# Ranking mutations in a minibinder against ApaG

The target was the Co2+/Mg2+ efflux protein ApaG from Lewinellaceae.

Target sequence: MVSLTTQDIRVSAESMYQRQYSVPAKRQYVYAYRIRIGNEGNVPVQLLSRTWEVIDGTGARRLVEGEGVVGRQPVIMPGQFHEYTSWVQFETPIGAMKGNYVMQRTGQFKEGEFFEVKVPKFVHVAPELLN

Starting minibinder sequence: MRELFEYTARYPDGVARYALGFEPTPDGVRVHFNVRVVRNGRVAVAEFAVELPEATEETRANSREVIEALAEHLRERVSR

Predicted complex (target, then binder):
Amino acid sequence: MVSLTTQDIRVSAESMYQRQYSVPAKRQYVYAYRIRIGNEGNVPVQLLSRTWEVIDGTGARRLVEGEGVVGRQPVIMPGQFHEYTSWVQFETPIGAMKGNYVMQRTGQFKEGEFFEVKVPKFVHVAPELLN
Amino acid sequence: MRELFEYTARYPDGVARYALGFEPTPDGVRVHFNVRVVRNGRVAVAEFAVELPEATEETRANSREVIEALAEHLRERVSR
């Protein structure tokens, strides 16, 4: 699990190989990943959009962009976190993801400031590759 | 004929070595990933190969990003 903090927002990422959904003979390797987004600041923030760079062990890179995460644009209060799980498929037993979220500060006494929060680069690796 | 990217990172408590090899094949290129991490006397390794239709400058750079992430993951794994 890797973590990175941007402007008081901590993002942690963890990968979980999904053997039951993977078919290596067909070059289908599936991973679930869990993201936790913690607000360590003193004003509420709302997650508006995400951008992912998804890099397969083949070297193929694709960009995934969209509003929200898993159909939501959560507001995260100071001291709280939002957590979600999603999935990704690779053609090899290894890949990596990195990205960012666009956030907006929303508070009683603050104008709506937009800022980017980085997702730390993390690996997706099948346990068979590890000693 | 074989291209090799190799990197060694040294730390006070150990060393990480990773190598990314690109080898021509009849139908494309074979990409080799080799990672070896030594930390506090403990060793973690990962080795893997895949065949692609081609390897461009962009795919080589992307492969470097993947092996770097793998090396960091192995380094964390041996620190537990």
């Amino acid at each position: 699990m890797v973590s990175l903090t941007t402007q008081d927002i901590r993002v942690s990422a963890e990968s979980m190989y999904q053997r039951q959904y993977s078919v290596p003979a067909k070059r289908q390797y599936v991973y679930a990943y869990r993201i936790r987004i913690g607000n360590e600041g003193n004003v509420p923030v709302q997650l508006l959009s995400r951008t992912w760079e998804v890099i397969d062990g083949t070297g193929a890179r694709r960009l995934v962009e969209g509003e929200g995460v898993v159909g939501r644009q959560p507001v995260i209060m100071p001291g709280q976190f939002h957590e979600y799980t999603s999935w990704v498929q690779f053609e090899t037993p290894i890949g990596a993801m990195k990205g960012n979220y666009v956030m907006q500060r929303t508070g009683q006494f603050k104008e709506g400031e937009f800022f980017e929060v980085k997702v730390p680069k993390f690996v997706h690796v099948a346990p068979e590759l590890l000693n | 004929m074989r291209e090799l990217f190799e990197y060694t990172a040294r730390y006070p408590d150990g060393v990480a070595r990773y190598a990314l090899g690109f080898e021509p094949t009849p139908d494309g290129v074979r990409v080799h990933f080799n990672v070896r991490v030594v930390r506090n006397g403990r060793v973690a390794v990962a080795e893997f190969a895949v065949e692609l239709p081609e390897a461009t400058e962009e795919t080589r750079a992307n492969s470097r990003e993947v092996i770097e992430a793998l090396a960091e993951h192995l380094r964390e794994r041996v620190s537990r």

All structures and effects on binding described here were computed rather than measured.

## Step 1: T59S

T59S, in the binder's helix, left predicted binding about the same, so the starting design remained the incumbent, the best design so far. Threonine and serine both rested against target Gly59, suggesting that threonine's extra methyl group added little.

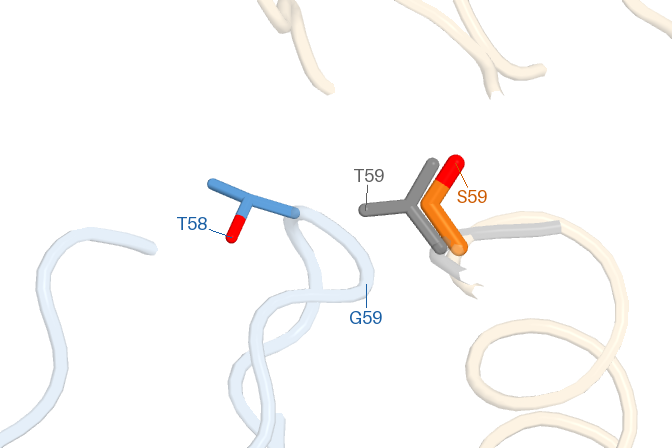
T59S beside target Thr58 and Gly59, with the old side chain in gray, the new one in orange and target residues in blue. Here and below, any dashes link polar atoms that lie close in one sampled model; the text goes by what most predictions agree on, which may be fewer bonds.

## Step 2: E47N

E47N, on the binder's fourth strand, made no real difference to the prediction and was not kept. Glu47 only grazed target Leu129, as did the asparagine. The negative charge apparently mattered little at this edge of the interface.

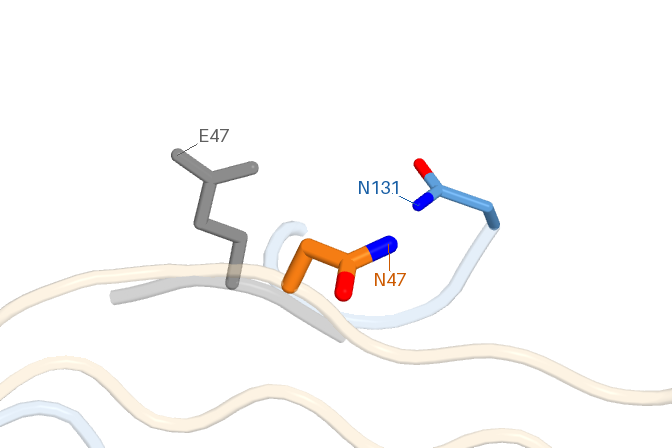
E47N shown with target Asn131.

## Step 3: V66Y

The helix mutation V66Y brought a predicted loss and was discarded. Binder Val66 had nestled against target Ile55, Ile94 and Gly95. The variant could not be placed reliably on the target, but a plausible reading is that tyrosine was too large for this nonpolar patch.

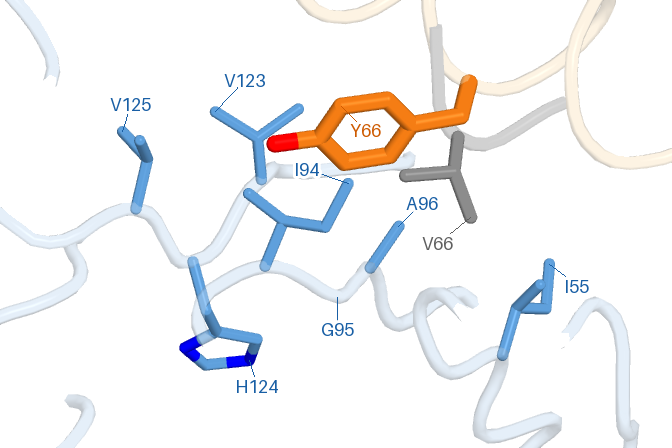
V66Y among target Ile55, Ile94, Gly95, Ala96 and Val123.

## Step 4: V66G

With V66G at the same position, the predicted loss was large, and valine stayed. No dependable pose emerged. Glycine has no side chain to cover target Ile55 and Ile94, and its flexibility tends to destabilize helices, so either effect could have contributed.

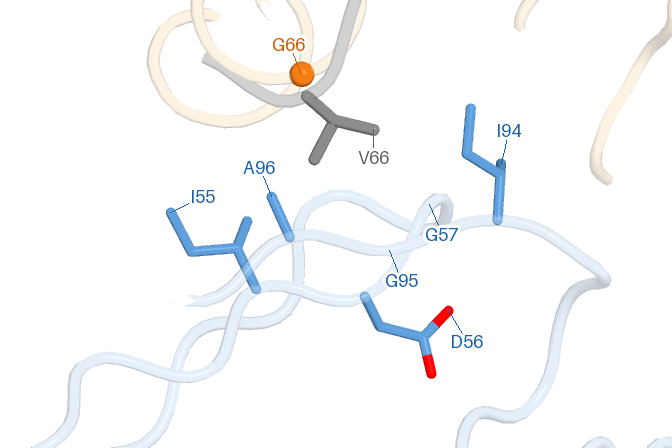
V66G laid onto the earlier design's pose, near target Ile55, Ile94 and Gly95.

## Step 5: H73S

A predicted loss followed H73S, farther along the helix, and the incumbent stood. Binder His73 had leaned on target Val123. Serine may be too short to reach that surface, although the variant's placement was too uncertain to confirm this.

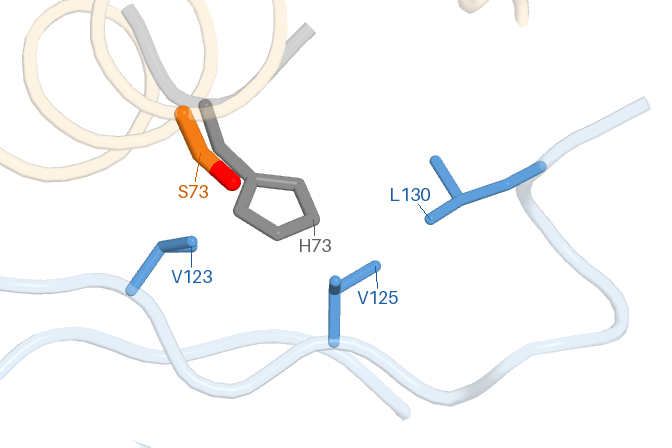
H73S with target Val123, Val125 and Leu130.

## Step 6: F33I

F33I, on the binder's third strand, was set aside after a predicted loss. Phe33 had only brushed target Gly57, and the variant had no trustworthy pose. So faint a contact does not explain the result; the ring may have helped support the binder's own fold.

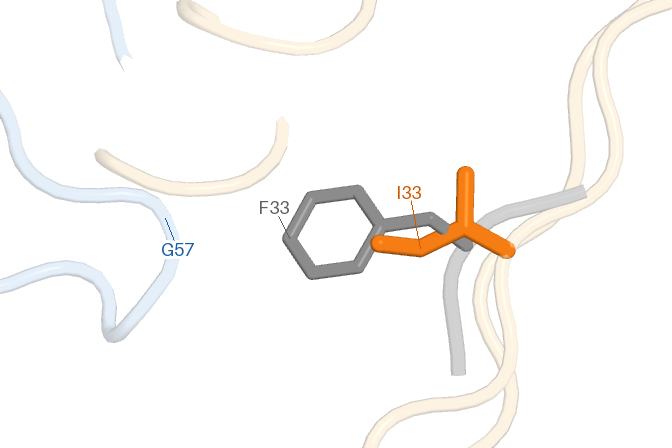
F33I next to target Gly57.

## Step 7: N62Y+R77Y

Together, the helix mutations N62Y+R77Y produced a large predicted loss, and neither was kept. Binder Asn62 had touched target Ile55, Gly59 and Arg61 and hydrogen-bonded to the Gly59 backbone, while binder Arg77 lay against target Leu130.

The double mutant's binding mode was unresolved. Replacing a compact, hydrogen-bonding amide with a bulky ring is a possible cause, but this step could not divide the blame between the mutations.

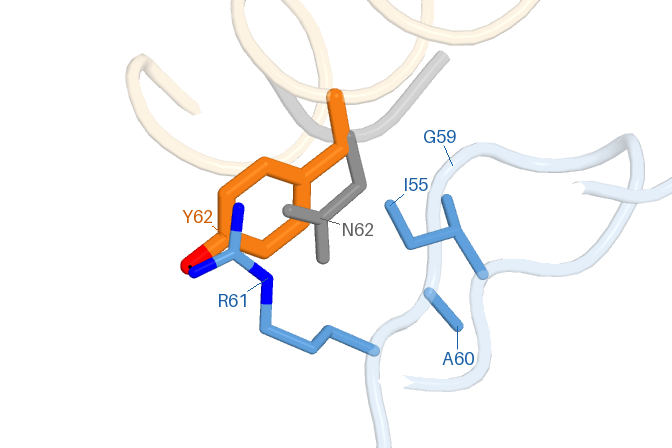
N62Y with target Ile55, Gly59, Ala60 and Arg61.

## Step 8: F48V

F48V, on the fourth strand, came out neutral in the prediction and was not adopted. Binder Phe48 had covered target Thr92, Pro93, Ile94 and Leu129, of which valine retained Ile94 and Leu129.

Elsewhere, binder Val45 stopped packing against target Asn131, while target Arg61 gained a hydrogen bond from binder Asn62 and a salt bridge with binder Glu65. These changes may have balanced, or the retained hydrophobic contacts may have been the ones that mattered.

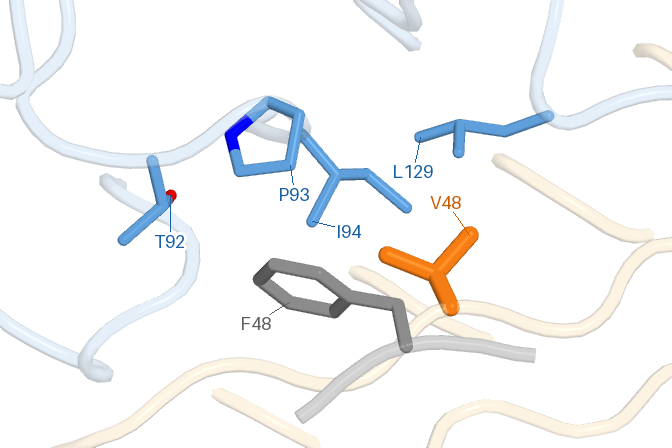
F48V against target Thr92, Pro93, Ile94 and Leu129.

## Step 9: F33Y

F33Y gave a predicted gain, and the variant became the incumbent. Where binder Phe33 had scarcely reached target Gly57, Tyr33 formed a hydrogen bond to its backbone. Unlike isoleucine, tyrosine preserves the aromatic ring and adds a hydroxyl at its tip, which probably turned a marginal contact with this target loop into a useful one.

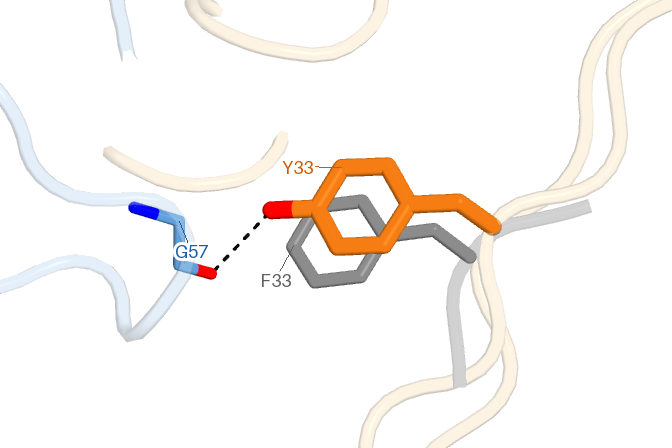
F33Y next to target Gly57.

## Step 10: A69W

Made on the design carrying Tyr33, the helix mutation A69W caused a large predicted loss and was dropped. Binder Ala69 had fitted against target Lys121 and Val123. Tryptophan also reached target Ile55, Ala96 and Lys98, and binder Phe48 and Val50 picked up contacts with target Pro93 and Thr58, respectively.

However, binder Asn62 and Glu65 came away from target Ile55, and Glu65 lost its backbone hydrogen bond to target Lys121. The large ring seems to have displaced its neighbors, a reminder that new contacts can come at the expense of more valuable ones.

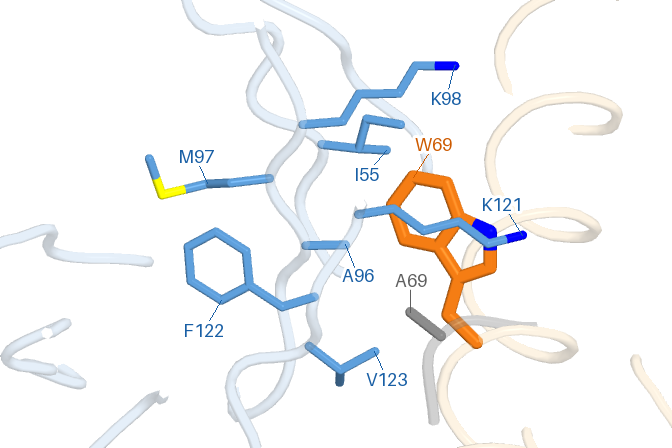
A69W among target Ile55, Ala96, Lys98, Lys121 and Val123.

## Step 11: V66Y

V66Y was tried again, now alongside Tyr33, and this time the predicted loss was large. Binder Val66 had still sat against target Ile55, Ile94 and Gly95, and the tyrosine variant again lacked a credible pose. Valine was retained. Taken with the glycine result, this suggests a site that tolerates neither a much larger side chain nor an empty space.

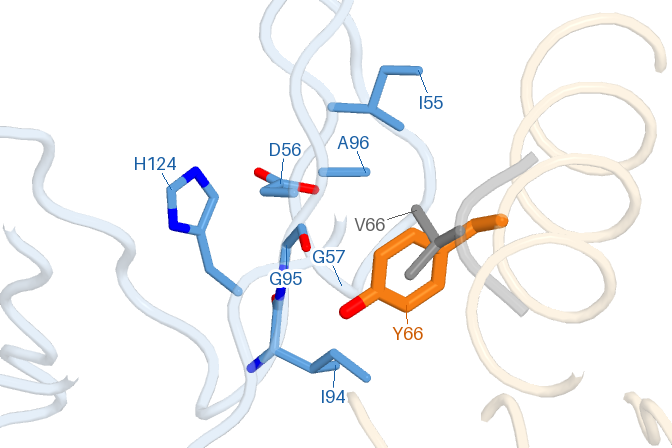
V66Y with target Ile55, Gly57, Ile94, Gly95 and Ala96.

## Step 12: N62F

N62F led to a large predicted loss, leaving the incumbent unchanged. Phenylalanine's side chain cannot make the hydrogen bond that binder Asn62 offered the backbone of target Gly59, and it needs more room. The modelled complex was too uncertain to show which mattered, but both variants with an aromatic residue here fared poorly.

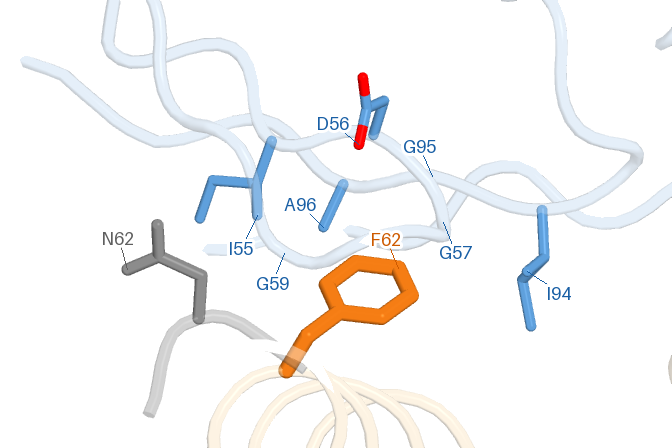
N62F with target Ile55, Asp56, Gly57, Gly59 and Ile94.

## Step 13: F22Y

A large predicted gain came from F22Y, on the binder's second strand, and it joined F33Y in the incumbent. Neither Phe22 nor Tyr22 made consistent contact with the target, so the interface does not explain the result. An effect on the binder's own structure is possible but unproven.

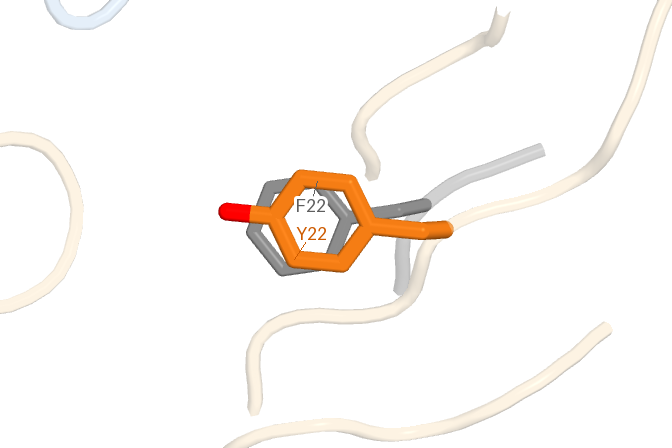
F22Y, with no target residue close enough to be drawn.

## Step 14: E65I+L70Q

The helix pair E65I+L70Q was rejected after a large predicted loss. Binder Glu65 had formed salt bridges with target Lys98 and Lys121, plus a backbone hydrogen bond to Lys121. Ile65 still touched target Ile55 and lay against Lys98, but made none of those polar links. Binder Leu70 had contacted target Ile94 and Val125, whereas Gln70 kept only Ile94.

Binder Ala69 also lost touch with target Lys121, while binder Val50 gained contact with target Gly57. Removing a charge beside lysines and putting an amide on a hydrophobic surface could each be costly; their effects were not separated.

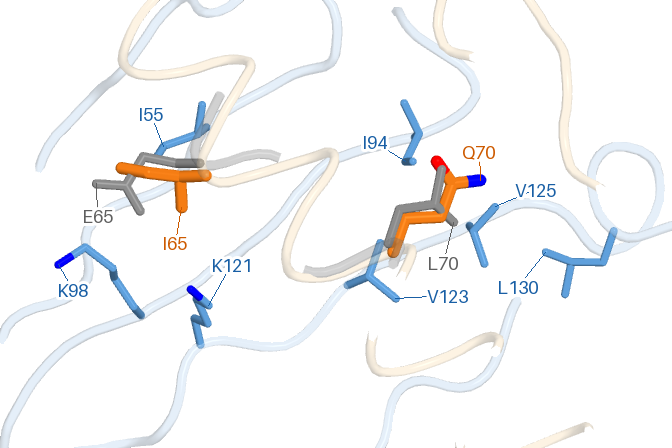
E65I+L70Q with target Ile55, Ile94, Lys98, Lys121 and Val125.

## Step 15: L4D+L52A

L4D+L52A yielded a predicted gain, and both mutations were carried forward. Position 4, in a binder loop, had no lasting target contact as either leucine or aspartate. On the fourth strand, Ala52 rested against target Thr58, as Leu52 had.

The new interactions arose elsewhere: binder Glu51 made a backbone hydrogen bond to target Arg27, and binder Ser63 bonded to the backbone of target Gly59. A smaller residue at 52 may have let these target loops settle closer, though neither mutation was tested alone.

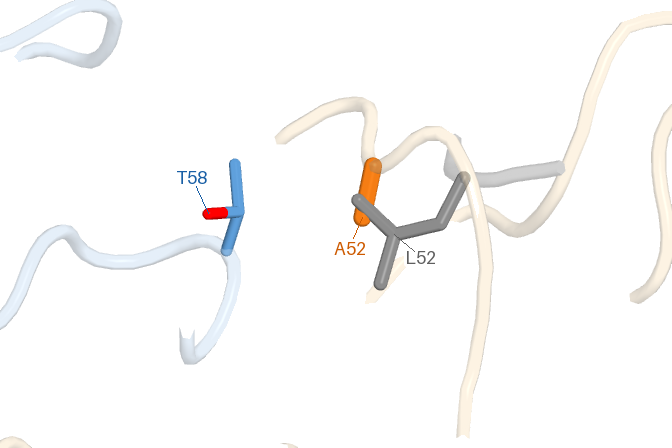
L52A beside target Thr58.

## Step 16: E51G

Predicted binding was essentially unchanged by E51G, on the fourth strand, so the incumbent kept Glu51. The hydrogen bond to target Arg27 survived with glycine. Because it used the binder's main chain, the glutamate side chain was probably dispensable.

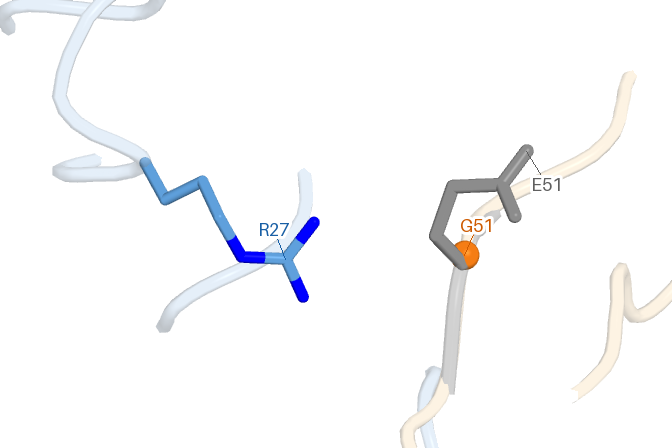
E51G beside target Arg27.

## The resulting design

The best design overall was the incumbent from step 15, carrying L4D+F22Y+F33Y+L52A. It showed a large predicted gain over the start, and its interface was modelled with confidence.

Final sequence: MREDFEYTARYPDGVARYALGYEPTPDGVRVHYNVRVVRNGRVAVAEFAVEAPEATEETRANSREVIEALAEHLRERVSR

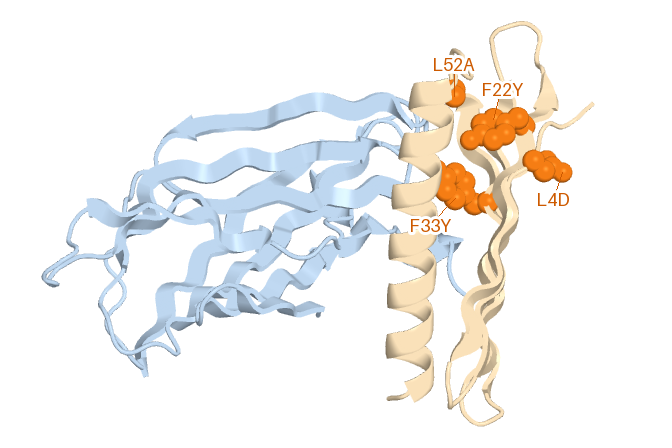
The whole final complex, with the target in pale blue, the binder in pale orange and side chains that differ from the start as orange spheres.

## What this target wants from a binder

The predictions favor a closely fitting helix across target Ile55, Ile94 and Val123. On the binder, that means a compact hydrophobic residue at 66, a small one at 69 and histidine over serine at 73, with Leu70 adding nonpolar contact. Polar partners complete this face: binder Asn62 and Ser63 bond to the backbone of target Gly59, binder Glu65 pairs with target Lys98 and Lys121, and binder Glu68 also meets Lys121.

On the binder's strands, the predictions favor tyrosine at 33, reaching the backbone of target Gly57, and at 22, for reasons the contacts leave open. Either phenylalanine or valine serves at 48, against target Ile94 and Leu129. Binder Ala52 and Asp4 are supported only as a pair, while positions 47, 51 and 59 tolerated the substitutions tried.

The changes to avoid, by these predictions, are bulky aromatics at binder positions 62, 66 and 69, glycine at 66, isoleucine at 33, and the combined removal of the charge at 65 and the hydrophobic side chain at 70.